Biochemist: The target is the delta subunit of coenzyme F420-reducing hydrogenase from Methanomicrobiales, or possibly one domain of it.

Its sequence is: MDGLFPEIIIAGVGNELFGDDGFGPVVIRALADYELPDNVKAMDVGLGGPHLIFSMLDPEVTKKLIIVDAMDFGGKPGDVTKIPADLLPEGRGERYMDAHSGNLLDPIGRLKGKMDIVIIGCQPGYIPAPDSEDFALELSPEVQGAVPKTVTVILQELES

The starting minibinder, 63 residues long, is: GRRRYLKRALAHARKNYRDAQASFQARKEIGPISPELTEAFEDDIRYYKRRAEEFDAQLKALQ

Predicted complex (target, then binder):
């Protein structure tokens, strides 16, 4: 079991082709510049589903799951917040039907009694419509500016 | 347009359905799997199967 499953998973969720919905993956990429503890795994879920997260965990070993995502919590673009998953209303994570889904929180809810699940969300400024033929391949300036402070929040969360 | 979006959405749902099934199988072969994790995988698989059926129906309605 040693090294088979991490004690902490940091998962970046979202679609980098759709503007600020790429926040999670961009944060995970920024984390690559840091030396994370051996018991921590950062992973870019991107366009995949929650099965990628589930394949890397065992509730008897993995005690913390940190989800990094763009999230509309009524803030200003680039605002970053940290919410325990058990305080989040059901269905709040849904923004794209094929990129990632609000159903992420439903399957993850099965694990809330077994591990600490925290959402680190960034208020988006711009996400193109799902049926747009034009992609937005970069984060807006406000959300790009949120990447370093989100890394700081993550690193602090690892020391909790 | 909507037809192109639905074709992409259907393809992604089908891929995620297949990948979730493969991930669940592979995870069972690696090590212990709890009832809670089993249920999480099964919820994910059912979700993508349902999404694929919904997108397929919407595409057919665009005939």

Where does it sit?

Structural biologist: Its two helices lie against the target's helical residues H51, F54, S55, P107 and R110 and the neighbouring loops. Every structure here, and every verdict on whether binding rises, falls or holds, is computed rather than measured.

Biochemist: Each round modifies the incumbent, the best binder so far. The first makes I to Q at position 30 and D to E at position 44. I30 rests on target L4 and F5, while D44 touches target P50 and hydrogen-bonds to the H51 backbone. Does binding improve?

Structural biologist: Yes, predicted binding improves, and both substitutions carry forward. Q30 has no stable contact, but E44 keeps the backbone bond, adds another to target H51 and reaches G49 and P107. Glutamate's extra length is the likely benefit, though the substitutions are not separated.

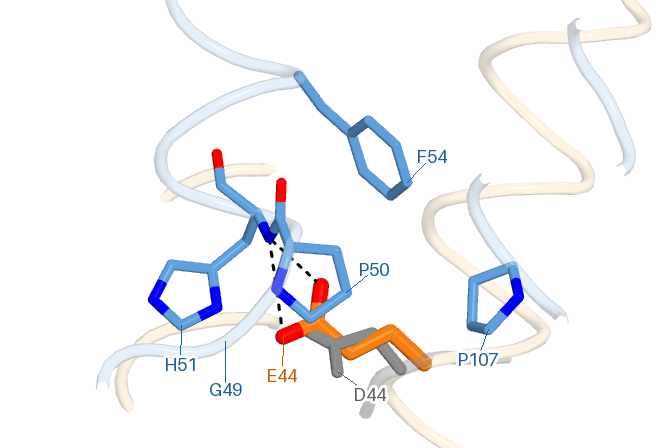
D to E at position 44, old side chain gray and new orange, with target G49, P50, H51 and P107 in blue. Each close-up shows one of several predicted models, with close polar atoms joined by dashes; the text goes by what most predictions agree on, which may be fewer bonds.

Biochemist: Next come G to A at position 31 and D to E at position 43. G31, in the loop, has no lasting contact; D43 touches target P107 and forms a salt bridge with R110. Does this help or spoil binding?

Structural biologist: It is predicted to help, and this becomes the incumbent. The A31 methyl meets target M1 and F5, while E43 keeps the bridge and lies against D106, P107 and R110. Added packing at either position may outweigh repulsion from target D106.

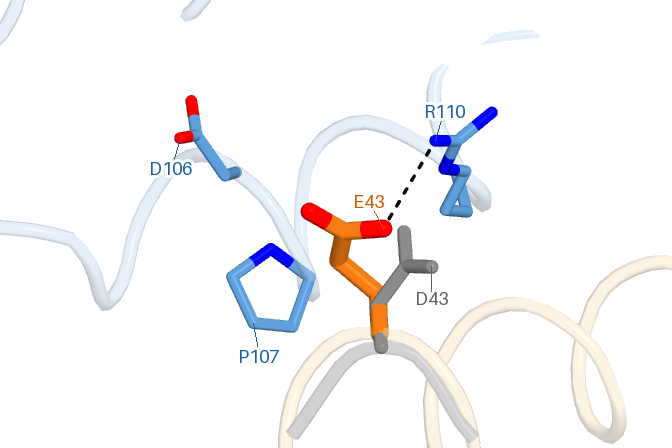
D to E at position 43, with target D106, P107 and R110.

Biochemist: Suppose we make Q to I at position 30 and A to G at position 31. Both now touch target F5, and A31 also meets M1. What happens?

Structural biologist: Modelled binding weakens, so the incumbent stays. I30 only grazes target L4 and F5, and G31 loses the alanine's contacts. Glycine may also loosen the loop.

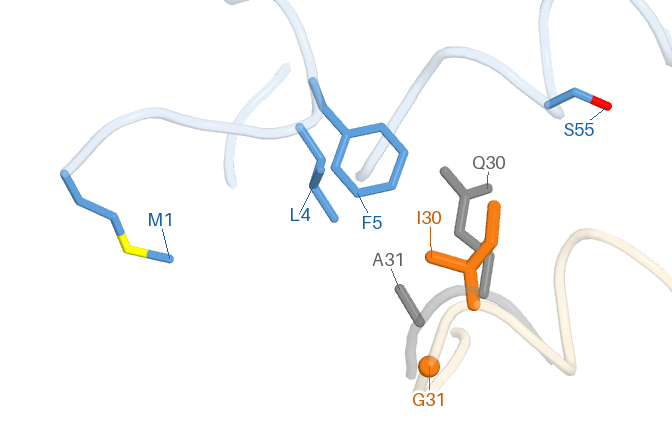
Q to I at position 30 and A to G at position 31, with target M1, L4 and F5.

Biochemist: Take R to E at position 27 and L to K at position 37. R27, on the first helix, touches target F5 and S55 and hydrogen-bonds to the L57 backbone. L37, on the second, nestles among target F54, L57, P59 and L111. Is binding better?

Structural biologist: No, it is predicted to decline sharply, and the binder cannot be placed reliably. Plausibly, glutamate cannot replace arginine as a hydrogen-bond donor, and lysine's charge suits the hydrophobic patch poorly.

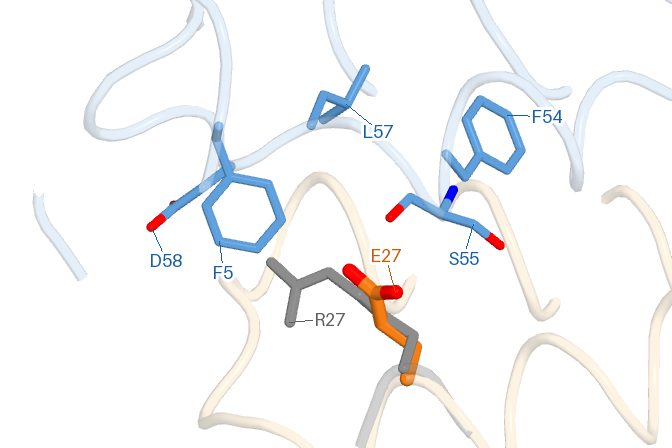
R to E at position 27, overlaid on the incumbent's pose, with target F5, S55 and L57.

Biochemist: What of F to Y at position 41 with E to D at position 43? F41 lies against target H51 and F54, and E43 bridges to R110. Help or harm?

Structural biologist: Seemingly neither, by the prediction, so the incumbent stands. Y41 keeps the ring contacts and bonds to the target's S55 backbone; D43 keeps the bridge but packs less. A gain and a loss may cancel.

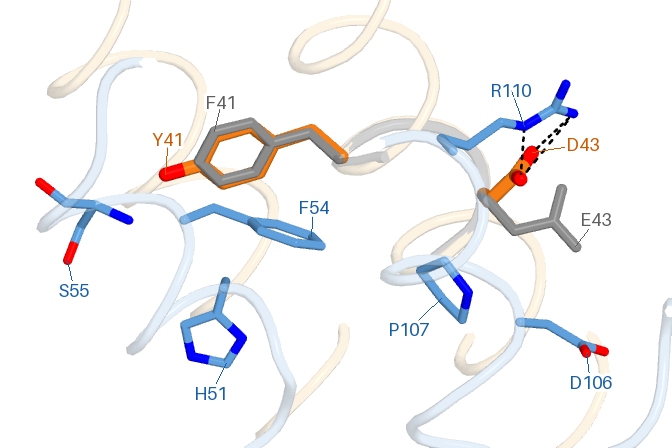
F to Y at position 41 and E to D at position 43, with target H51, F54, S55 and R110.

Biochemist: Imagine E to L at position 44 and Y to L at position 47. E44 hydrogen-bonds to target H51, and Y47 leans on target N103. What follows?

Structural biologist: Much weaker computed binding. L47 still touches N103, and L44 fits against target P50, H51, F54 and P107, but the hydrogen bonds are gone. Packing alone probably cannot replace them.

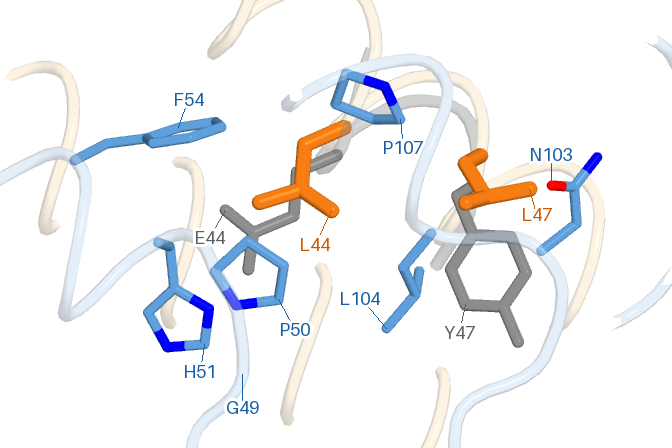
E to L at position 44 and Y to L at position 47, with target P50, H51 and N103.

Biochemist: Now S to E at position 23 and Y to F at position 48. S23 touches target H51; Y48 brushes target G49 and P50. Does this beat the incumbent?

Structural biologist: No, predicted binding declines. E23 touches target H51 and S55, F48 meets G49 and N103, and binder R27 loses its contact with S55. Glutamate may disturb that arginine, but the contacts give no clear explanation.

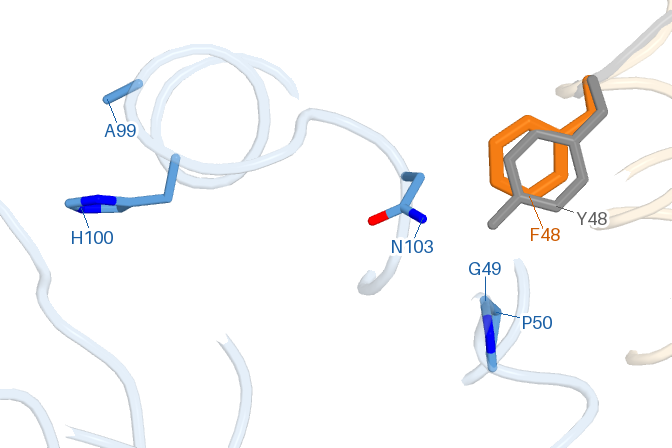
Y to F at position 48, with target G49, P50 and N103.

Biochemist: Do R to D at position 27 and P to L at position 32 improve or spoil things? R27 holds the target's L57 backbone, and P32, in the loop, touches target M1.

Structural biologist: They spoil modelled binding badly. Neither new residue keeps a stable contact, the binder shifts, and its Q30 and A31 leave target F5. That suggests the arginine, the proline or both hold this end in place.

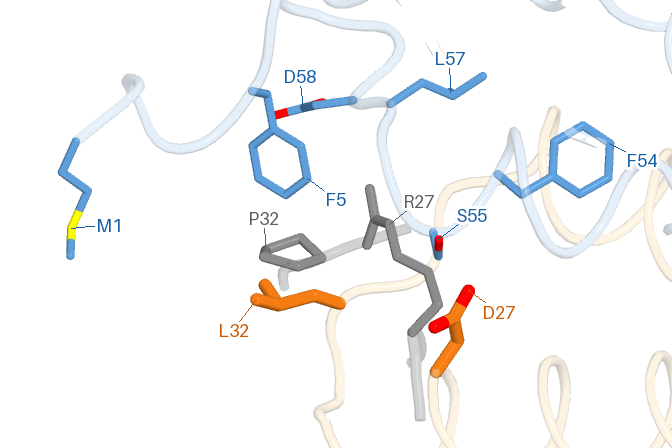
R to D at position 27 and P to L at position 32, with target M1, F5 and L57.

Biochemist: Suppose we make E to D at both positions 43 and 44, where the glutamates engage target R110 and H51 respectively. What then?

Structural biologist: Binding is expected to weaken. D43 retains the salt bridge with less packing. D44 keeps the backbone bond but loses the other bond to target H51, along with G49 and P107. Charge is unchanged, so reach seems to matter.

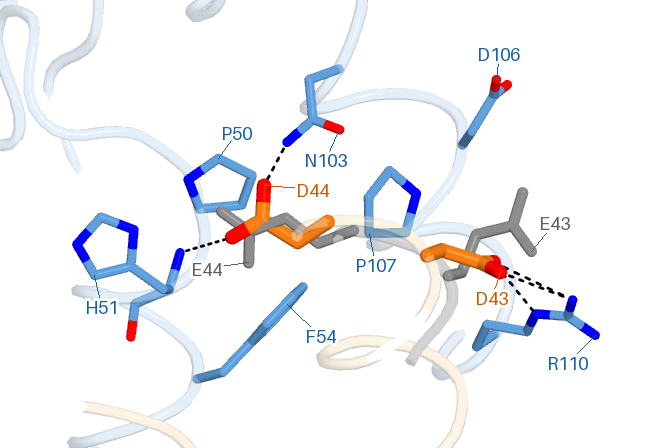
E to D at positions 43 and 44, with target H51, P107 and R110.

Biochemist: Consider H to Y at position 12 and R to H at position 18, on the first helix. H12 skims target L47 and H100; R18 has no regular partner. Any improvement?

Structural biologist: No, predicted binding is on a par, and neither is kept. Y12 bonds to the target's L47 backbone and touches A99 and H100, while H18 stays unengaged. Extra contacts need not bring a gain.

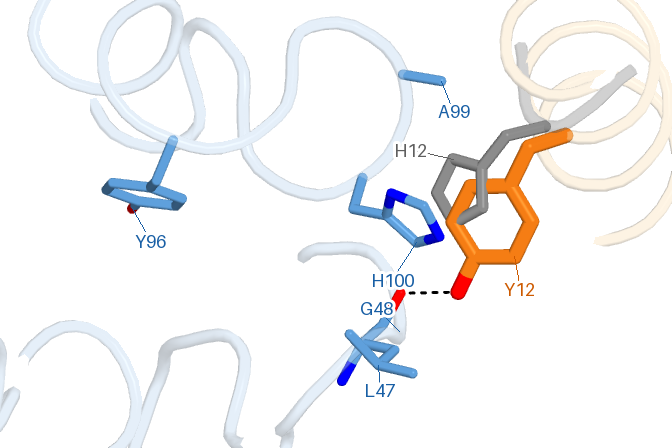
H to Y at position 12, with target L47, A99 and H100.

Biochemist: How about Q to V at position 30 and L to I at position 37? Q30 touches target F5, and L37 occupies the hydrophobic patch. Better or worse?

Structural biologist: Far worse in the prediction. V30 scarcely reaches target L4 and F5. I37 keeps target L57 and P59 but loses F54 and L111. Both newcomers branch near the backbone, which may suit the helices and the patch less well.

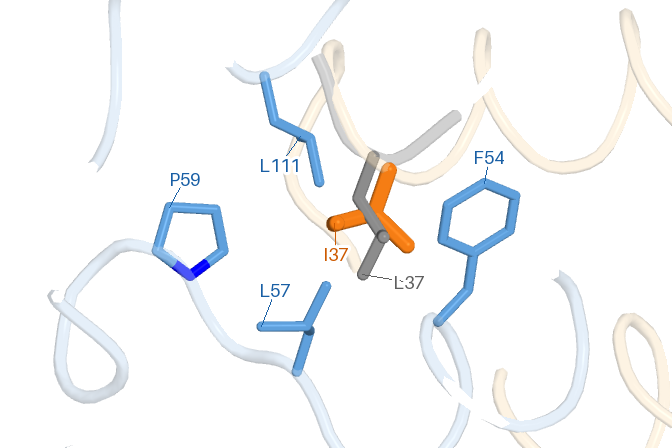
L to I at position 37, with target F54, L57, P59 and L111.

Biochemist: Say we introduce R to S at position 27 and E to S at position 44, which now hydrogen-bond to target L57 and H51 respectively. What happens?

Structural biologist: Computed binding falls steeply, and no dependable arrangement emerges. Serine is probably too short to stand in at either place.

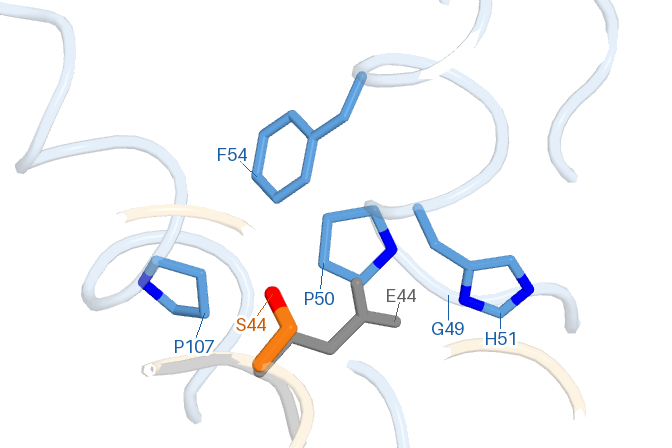
E to S at position 44, overlaid on the incumbent's pose, with target P50, H51 and P107.

Biochemist: Next are L to M at position 37, in the hydrophobic patch, and F to V at position 55, which has no persistent target contact. Does binding improve?

Structural biologist: No, a large decline is predicted. M37 touches the same residues as leucine, and V55 stays clear, so their contacts do not explain it. Binder A40 loses target L111 and binder E43 loses P107, perhaps reflecting a differently seated helix.

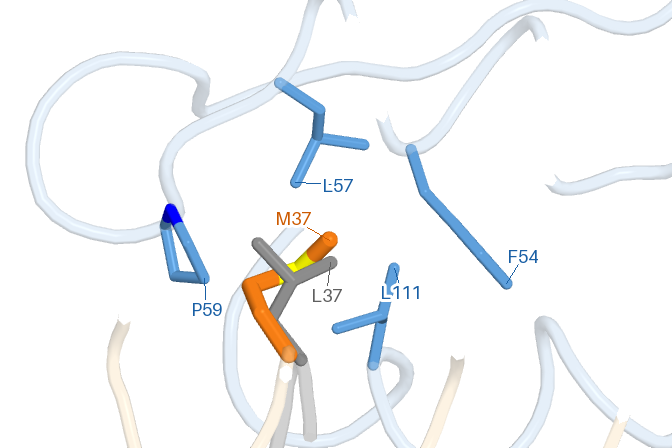
L to M at position 37, with target F54, L57, P59 and L111.

Biochemist: And L to M at position 37 with E to K at position 43? L37 sits in that patch, and E43 pairs with target R110. Does that help or hurt?

Structural biologist: It hurts predicted binding. M37 again keeps leucine's partners. K43 touches target D106 and P107, but the bridge to R110 disappears. That loss may contribute, as may methionine's different shape.

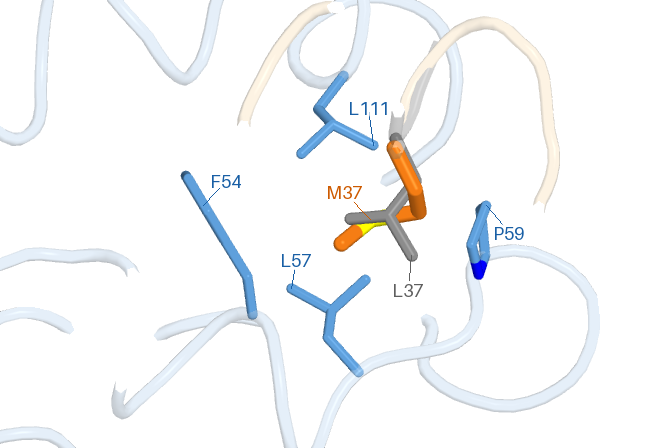
L to M at position 37, beside target F54, L57, P59 and L111.

Biochemist: Suppose we make Y to W at position 5 and R to N at position 27. Y5 rests on target P130 and D131; R27 spans target F5, S55 and L57. What would binding do?

Structural biologist: It would weaken, according to the model. W5 adds a bond to the target's P130 backbone, but N27 only brushes F54 and S55, and binder Q30 and A31 lose target F5. Losing arginine's reach is the likelier cause.

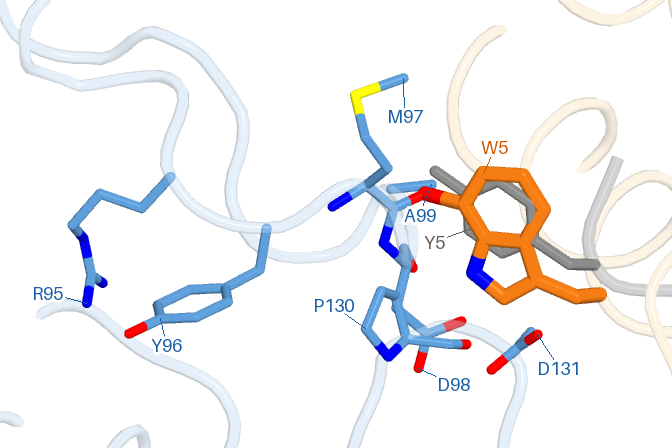
Y to W at position 5, with target M97, P130 and D131.

Biochemist: Take N to M at position 16 and R to E at position 51. N16 lightly touches target L47, G48, G49 and H51; binder R51 has no settled contact. Is this better than the incumbent?

Structural biologist: Yes, predicted binding improves, and both are kept. M16 lies on target G48, binder S23 bonds to the target's H51 backbone, and binder Y48 bonds to N103. Methionine may fit that glycine-rich loop better, although E51, still without a contact, could contribute through charge.

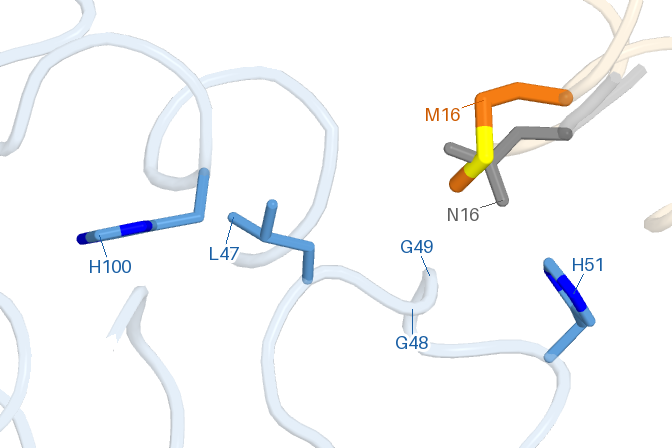
N to M at position 16, with target L47, G48, G49 and H51.

Biochemist: Do I to L at position 33 and E to D at position 43 help or spoil binding? I33, in the loop, has no firm target contact, and E43 bridges to target R110.

Structural biologist: They are predicted to spoil it. L33 remains unengaged and D43 keeps the bridge, but binder P32 loses target M1 and binder A40 loses L111. Aspartate was tolerated alongside Y41, so the loop substitution may share responsibility.

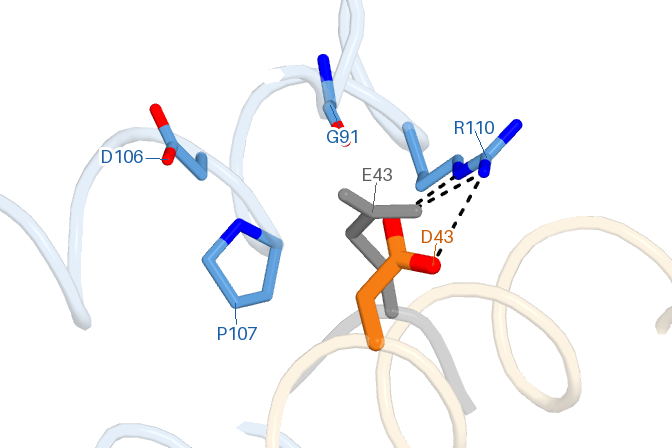
E to D at position 43, with target D106, P107 and R110.

Biochemist: Which design comes out best?

Structural biologist: The one carrying M16, Q30, A31, E43, E44 and E51. It is predicted to bind far better than the start, with a confidently modelled interface.

Its sequence is: GRRRYLKRALAHARKMYRDAQASFQARKEQAPISPELTEAFEEEIRYYKREAEEFDAQLKALQ

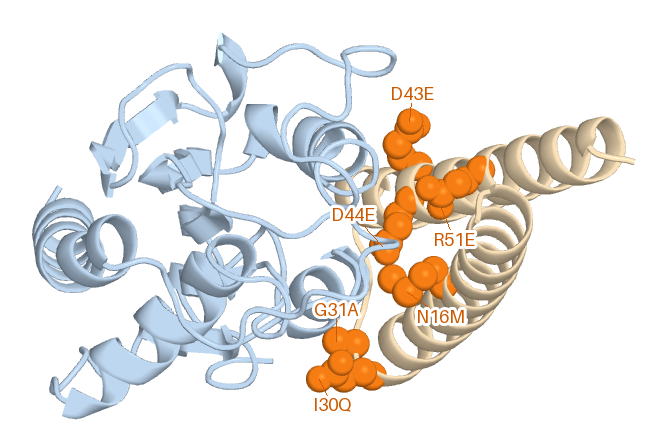
The final complex, target pale blue and binder pale orange, with side chains that differ from the start as orange spheres.

Biochemist: So what does this target want from a binder?

Structural biologist: Substitutions came in pairs, so individual roles are inferred. The predictions favor arginine at position 27, reaching the target's L57 backbone; leucine at 37, fitting among target F54, L57, P59 and L111; and glutamate at 44, hydrogen-bonding to target H51. Around these, they favor an acid at 43, preferably glutamate, facing target R110; alanine at 31 against target M1 and F5; and probably methionine at 16 on target G48. Phenylalanine or tyrosine at 41 covers target H51 and F54.

They argue against acidic or shorter residues at 27, shorter or nonpolar ones at 44, and lysine at 43. At 37, designs with lysine, isoleucine or methionine all fare worse, which suggests that this patch needs a matching shape as well as a hydrophobic side chain.